Student: How does a binder grip a site that mixes greasy leucine and phenylalanine side chains with serines and acidic groups, which are costly to bury unpaired? The target is a carrier domain-containing protein from Phyllobacterium.

Target sequence: MNRQQVREKIIEAYQEVISTSKSLAKVDLTDDTKLFESGLDSLGFAILFAKLHDDLGWDPFSLTEAPFEPETFGDFVAFYADNQP

Starting 94-residue minibinder: MSEEERILIARFLRLLLLVLSGKISPEDAEELVEEEVKKEIGDEGKSSDLAEIYLERAPSFKKLLEKLRNEEARESLAKVIFKGMFFFRRQEAA

Computed backbone of the complex, before any changes:
């Protein structure tokens, strides 16, 4: 997948996760959006990771030893896009 | 986020970590979630703020637990969730 395709999949998954609760505030994600300002809490991130694993059929955490330290949404997209099977 | 939301999130995350570490079954965790929702709603049928948060968050959490009934899915997702949440918890502690 190219980076834009990965980005769109992540946005789709995010929107589905964030929409499951009225208490979570939706945010328009740009590459500069800080992940801790995305509206997701730690449980929401856990659900997002699981959903992306299912939607993509793979995850970067199993494919790289690189540390997962994104600050922004753009960093998050890059981690996924740069560590595909 | 409200104190009630923090309590629910911590409890659900604890259940998730117990399932991923193999200390309870996904089915047992699902039952505990159902019991907790039932307690928060009570006999009156009126929701408190915490009960509304449980009703809103429990379905997606239970859906995740259902995926974890599969042992291969549980093993694959444990690494993903622990690594992702380790980063998130570290940022919250700072």
């Amino acid at each position: 997948m190219n980076r834009q395709q990965v980005r769109e999949k992540i946005i789709e998954a995010y929107q589905e996760v964030i929409s499951t609760s009225k208490s979570l505030a939706k945010v328009d994600l740009t590459d500069d959006t800080k992940l801790f300002e995305s509206g997701l809490d730690s449980l929401g991130f856990a659900i997002l990771f699981a959903k992306l694993h299912d939607d993509l059929g793979w995850d970067p955490f199993s494919l790289t030893e690189a540390p997962f330290e994104p600050e922004t949404f753009g960093d998050f997209v890059a981690f996924y896009a740069d560590n595909q099977p | 986020m409200s104190e009630e939301e923090r309590i629910l999130i911590a409890r659900f995350l604890r259940l998730l970590l117990l399932v991923l570490s193999g200390k309870i079954s996904p089915e047992d965790a699902e039952e505990l979630v159902e019991e907790e929702v039932k307690k928060e709603i009570g006999d009156e049928g009126k929701s408190s703020d915490l009960a509304e948060i449980y009703l809103e968050r429990a379905p997606s959490f239970k859906k995740l637990l259902e995926k974890l009934r599969n042992e291969e899915a549980r093993e694959s997702l444990a690494k993903v969730i622990f690594k992702g949440m380790f980063f998130f918890r570290r940022q919250e502690a700072a």

Tutor: Every structure and outcome here is computed, not measured. Mutations are in the binder, each candidate built on the current lead.

Student: Are L16A, E56D and R57P favorable together? Leu16 grazes target Ala46, Glu56 hydrogen-bonds to the target's Ser21–Ser23 loop, and Arg57 contacts target Leu24 and pairs with Asp41.

Tutor: No, they are predicted to be very unfavorable, with no reliable pose. Proline could disrupt helix 3, but the mutations cannot be judged separately.

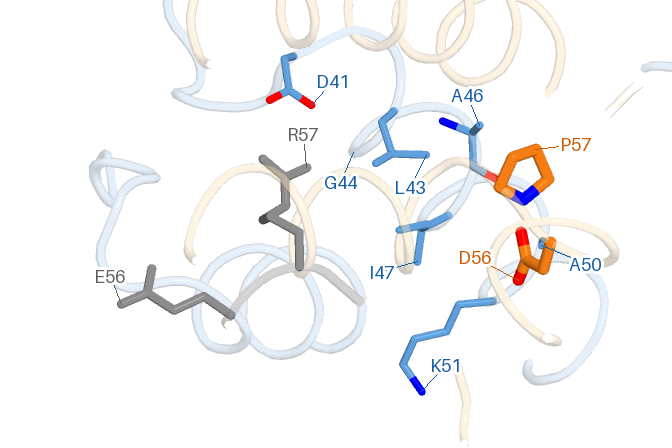
E56D and R57P overlaid on the earlier pose near target Asp41 and Leu43, with old side chains gray, new ones orange and target residues blue. Here and below, any dashes link polar atoms that lie close in one sampled model; some don't hold up in repeat predictions, and the text doesn't count them.

Student: With A94N alone, would binding stay the same? Terminal Ala94 has no steady target contact.

Tutor: No, predicted binding increases, making this the current lead. Asn94 makes no steady contact either. Binder Lys79 gains contact with target Phe61, but the connection is unclear.

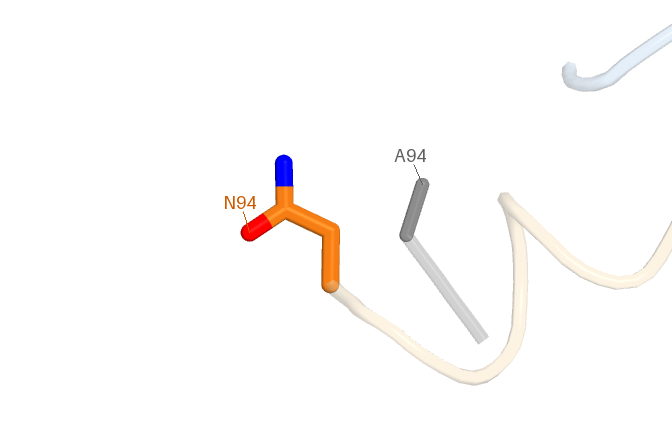
A94N, with the old binder overlaid on the new pose and no target residue nearby.

Student: My colleague thinks R57A binds more poorly. It replaces the arginine against target Leu24 and Asp41. Is that so?

Tutor: Yes, far more poorly in the prediction, and no dependable pose emerges. Alanine cannot form the salt bridge, which probably helps anchor helix 3.

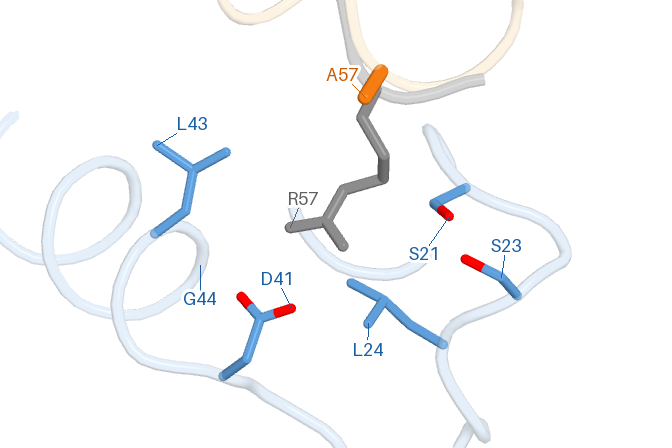
R57A overlaid on the earlier pose near target Leu24 and Asp41.

Student: Do F12L, L16W and K83R help? Phe12 rests on target Leu43, Leu16 skims Ala46, and Lys83 lies against Phe49 and Phe61.

Tutor: No, they are predicted to hurt badly, leaving the pose uncertain. Lost aromatic packing or tryptophan's bulk could contribute, but neither is isolated.

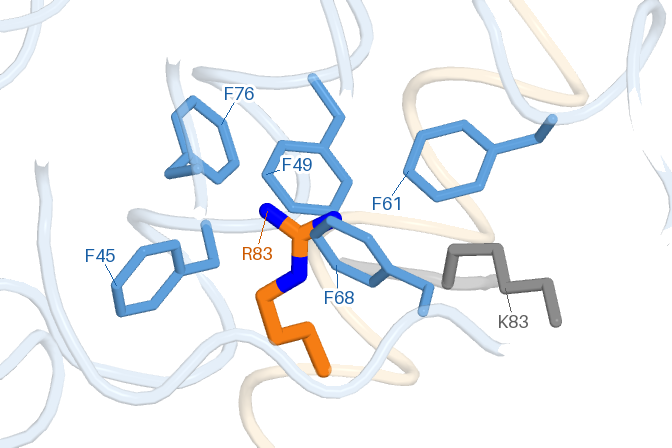
K83R overlaid on the earlier pose near target Phe49 and Phe61.

Student: Would K83E, reversing the charge beside target Phe49 and Phe61, leave binding unchanged?

Tutor: Yes, predicted binding is about the same, and Lys83 stays. Glu83 touches both rings too, suggesting that positive charge is not essential here.

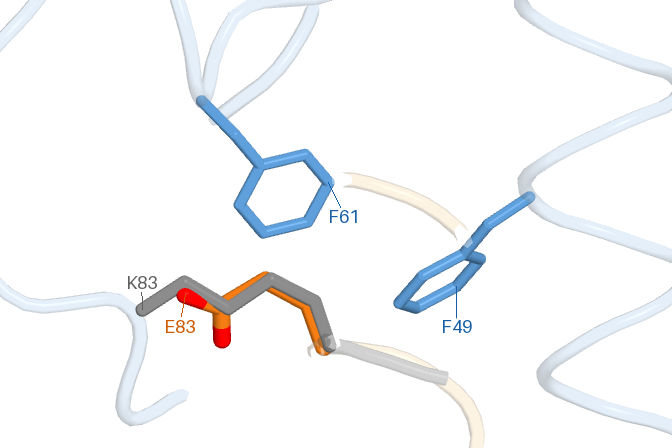
K83E beside target Phe49 and Phe61.

Student: Does L64A weaken binding? Leu64 only brushes target Ile47 and Ala50.

Tutor: Yes, greatly in the prediction, with no trustworthy pose. Such light contact hardly explains that; the leucine may support the binder's own helical bundle.

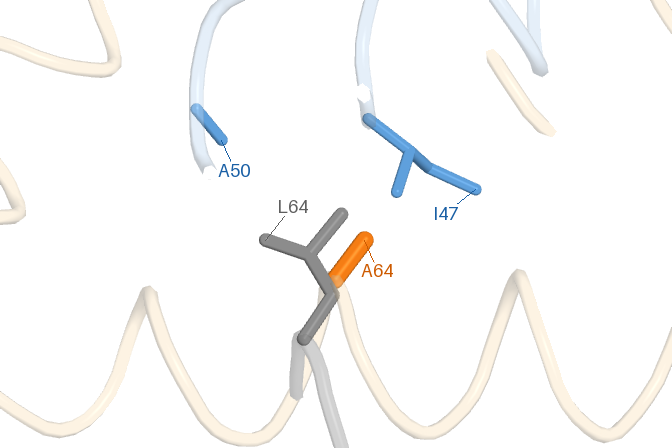
L64A near target Ile47 and Ala50.

Student: Are L13M, E56R and R57G favorable? Leu13 contacts target Ser42 and Leu43, Glu56 meets Lys22 and Ser23, and Arg57 holds Leu24 and Asp41.

Tutor: No, they are predicted to be unfavorable. Met13 keeps both partners, but Arg56 and Gly57 only graze the target. Losing the loop hydrogen bond and the salt bridge plausibly contributes.

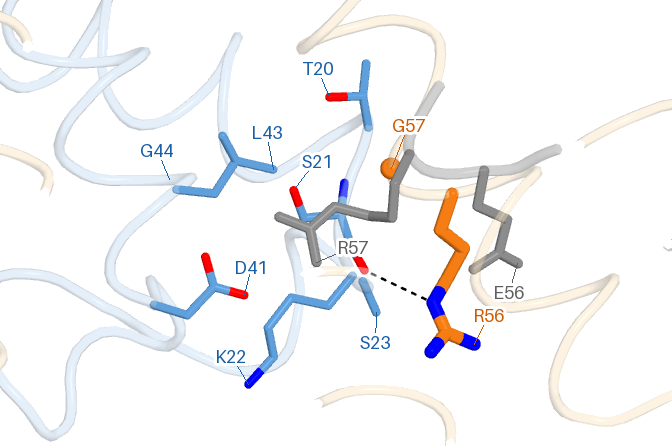
E56R and R57G near target Thr20–Ser23 and Asp41.

Student: Lys67 forms a salt bridge with target Asp54. Would binding hold steady with K67Y?

Tutor: No, predicted binding drops sharply. Tyr67 lies against target Ala50, Lys51 and Asp54, but the pose shifts, and binder Ile9 and Phe12 leave target Leu43. A neutral ring apparently cannot replace the charge pair.

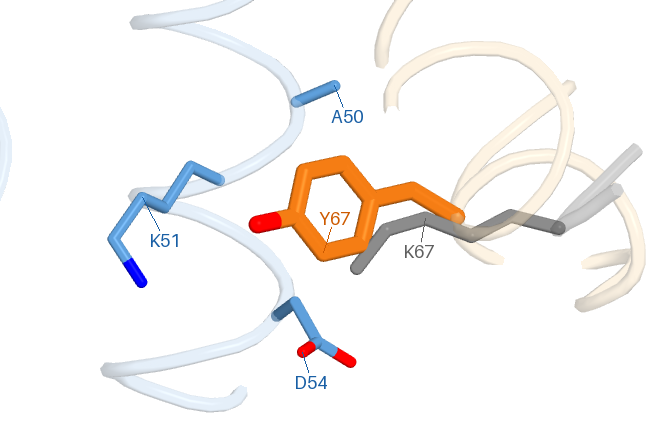
K67Y beside target Ala50, Lys51 and Asp54.

Student: Is L16R a poorer binder, given that Leu16 hardly reaches target Ala46?

Tutor: Yes, it is predicted to be much poorer, without a credible pose. Every replacement here so far accompanies that result, so leucine's size and greasiness may suit the binder's core.

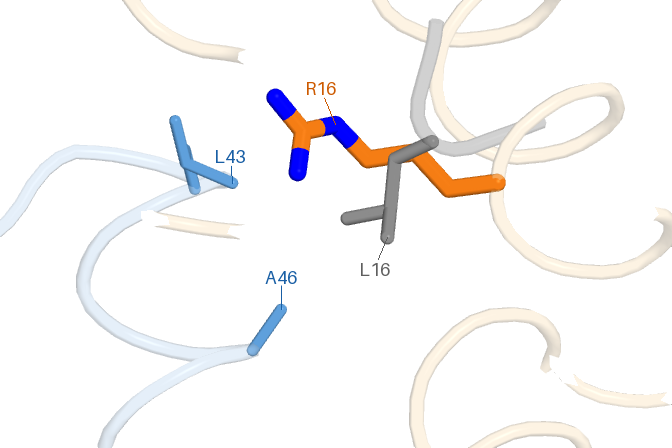
L16R near target Leu43 and Ala46.

Student: Do I9F, K83R and E92D help? Ile9 touches target Asp41 and Leu43, Lys83 meets Phe49 and Phe61, and Glu92 grazes Ser42.

Tutor: No, predicted binding is far worse. Arg83 keeps both rings, Asp92 has no steady partner, and Phe9 moves to target Ser42. Binder Leu13 also loses its contacts, so disturbed helix 1 packing is one possible cause.

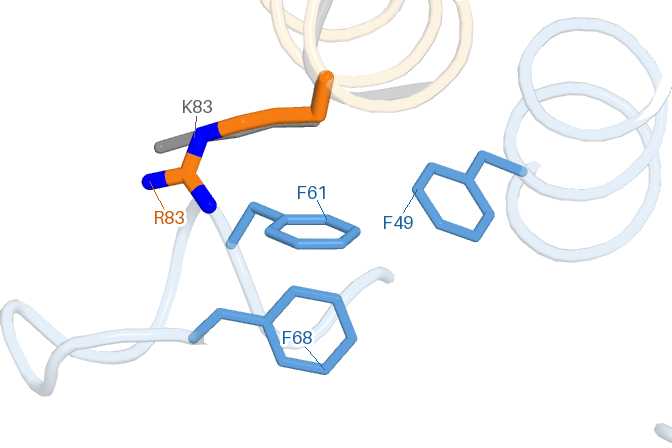
K83R beside target Phe49, Phe61 and Phe68.

Student: Would L13A alone leave binding unchanged? Leu13 sits against target Ser42 and Leu43.

Tutor: No, predicted binding decreases. Ala13 has no steady contact, and is presumably too short to cover the target's leucine.

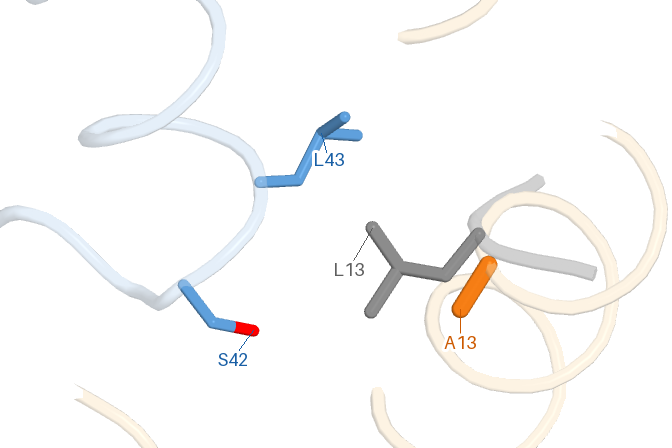
L13A near target Ser42 and Leu43.

Student: My colleague expects weaker binding from L77I, where Leu77 contacts target Ala50 and His53. Do you agree?

Tutor: Yes, the prediction is weaker. Ile77 keeps Ala50 but loses His53, perhaps because branching nearer the backbone changes its reach.

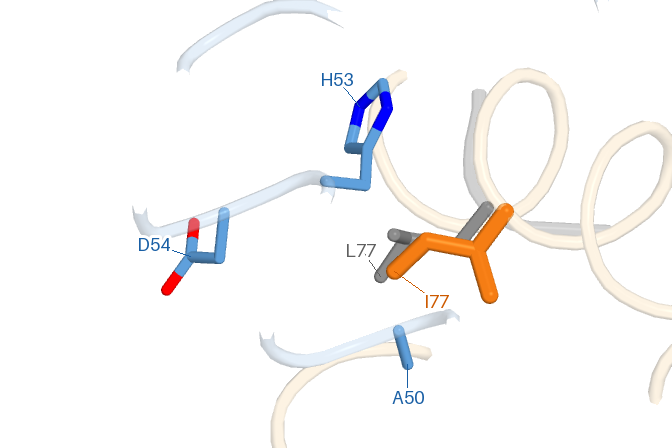
L77I near target Ala50 and His53.

Student: Is F87G favorable? Phe87 nestles among target Leu35, Phe45, Phe68 and Pro70.

Tutor: No, it is predicted to be unfavorable. Gly87 barely reaches Phe68, probably leaving this hydrophobic pocket unfilled.

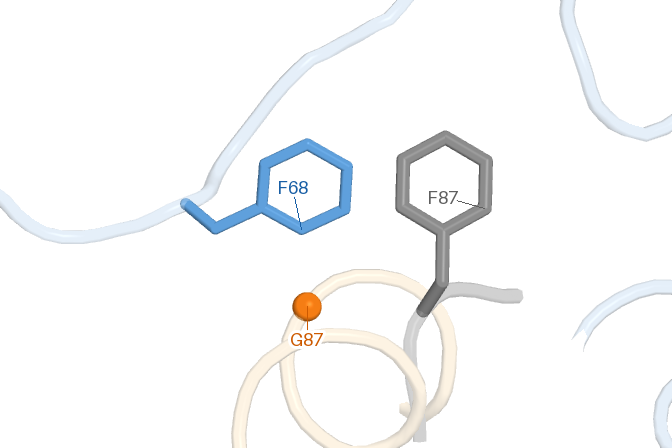
F87G near target Phe68, with the old binder overlaid on the new pose.

Student: Would binding stay the same with F87W in that same target pocket?

Tutor: No, predicted binding rises greatly, and this becomes the current lead. Trp87 keeps those partners, adds target Glu69 and hydrogen-bonds to the Pro70 backbone. Indole likely suits the pocket by offering both a broader ring and an NH donor.

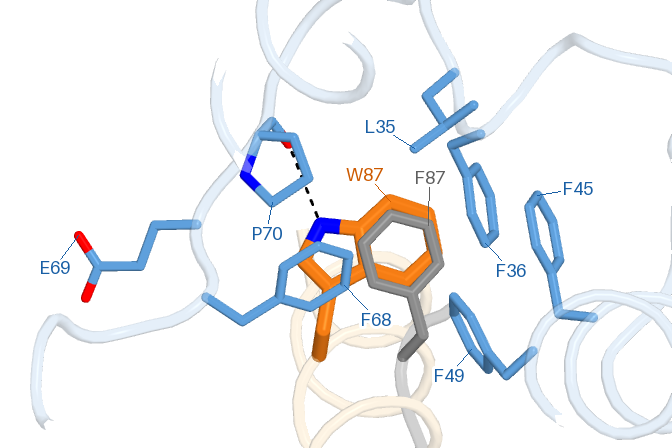
F87W among target Leu35, Phe45, Phe68, Glu69 and Pro70.

Student: Does K83Q bind more poorly? Lys83 now rests on target Phe61.

Tutor: Yes, far more poorly by prediction. Gln83 still touches Phe61, while binder Arg90 loses its salt bridge to target Glu69. Glutamate was tolerated in an earlier lead, so lost charge is no simple explanation.

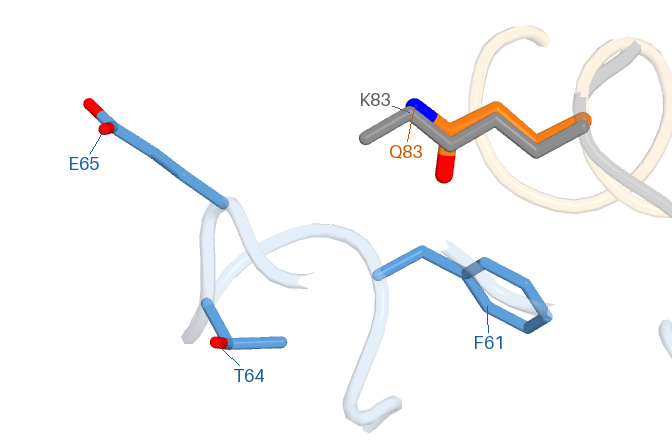
K83Q near target Phe61, Thr64 and Glu65.

Student: Gln91 lies against target Phe36. Is Q91I favorable?

Tutor: No, it is predicted to be strongly unfavorable. Ile91 keeps that contact, but binder Phe88 and Glu92 lose theirs with Phe36. The branched side chain may disturb its neighbors' fit.

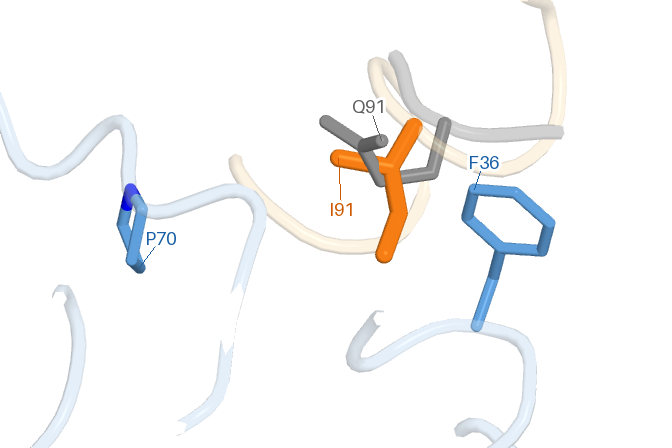
Q91I near target Phe36 and Pro70.

Student: Would E3P, E56D and V80A leave binding unchanged? Glu3 has no steady partner, Glu56 hydrogen-bonds to the target's Ser21–Ser23 loop, and Val80 touches target Phe49, Asp59 and Phe61.

Tutor: No, predicted binding increases, giving a new current lead. Pro3 has no steady contact, Asp56 adds a hydrogen bond to target Ser23, and Ala80 keeps both rings while leaving Asp59. Shorter side chains may fit more closely, though no single mutation can take the credit.

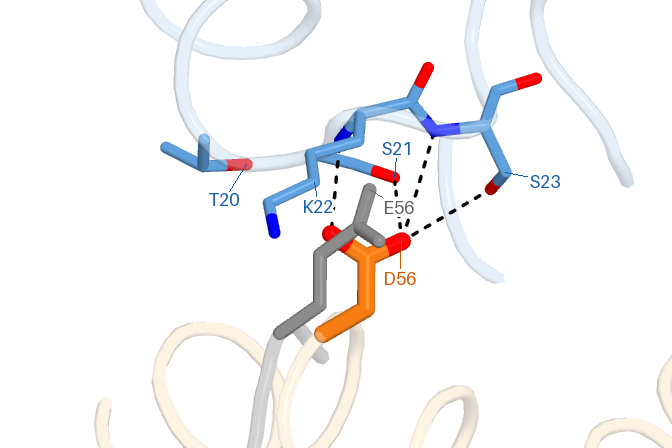
E56D beside target Ser21, Lys22 and Ser23.

Student: Is A73I a poorer binder? Ala73 makes no steady target contact.

Tutor: Yes, much poorer in the prediction. Ile73 reaches target Ala50, His53 and Asp54, but binder Ile9 and Leu13 lose target Leu43. Added bulk may lever helix 1 away.

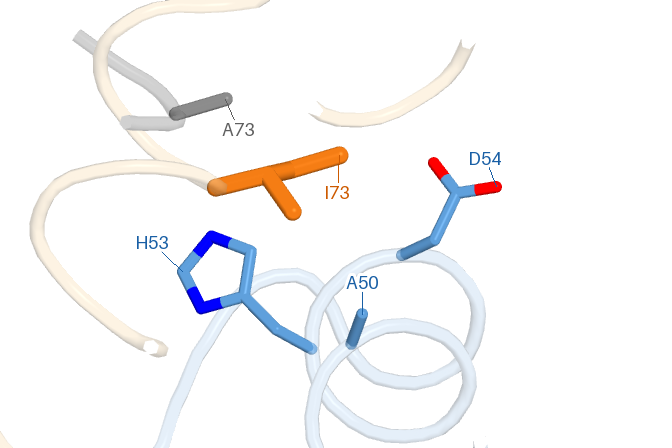
A73I beside target Ala50, His53 and Asp54.

Student: Which design is best overall?

Tutor: The one carrying E3P, E56D, V80A, F87W and A94N, with a confidently modelled interface and far better predicted binding than the start.

Final sequence: MSPEERILIARFLRLLLLVLSGKISPEDAEELVEEEVKKEIGDEGKSSDLAEIYLDRAPSFKKLLEKLRNEEARESLAKAIFKGMFWFRRQEAN

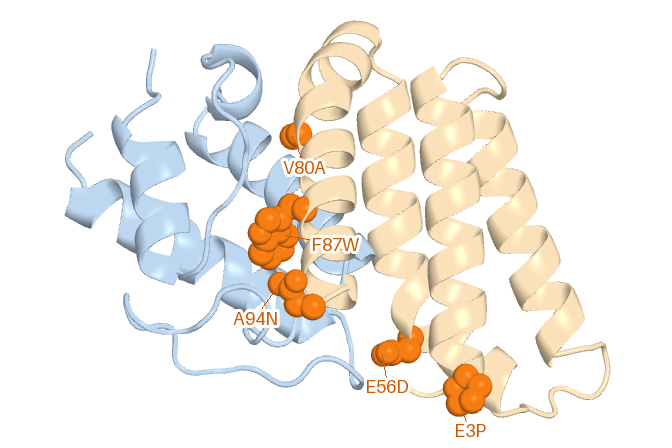
The final complex, with the target pale blue, the binder pale orange and mutated side chains as orange spheres.

Student: What does this target want from a binder?

Tutor: The predictions favor a large aromatic at binder position 87, best of those tried a tryptophan that fills the pocket and bonds to the target's Pro70 backbone. They favor hydrophobic Ile9, Phe12 and Leu13 over target Leu43, and Leu77 against target Ala50 and His53.

Around that packing, they favor Arg57 and Lys67 paired with target Asp41 and Asp54, and an acidic residue at 56 for the target's serine loop. They also favor keeping binder Leu16, Leu64, Lys83 and Gln91, though contacts explain these less well. The changes to avoid are removing those salt bridges, shrinking the hydrophobic anchors, and adding bulk at 73 or branching at 77 and 91.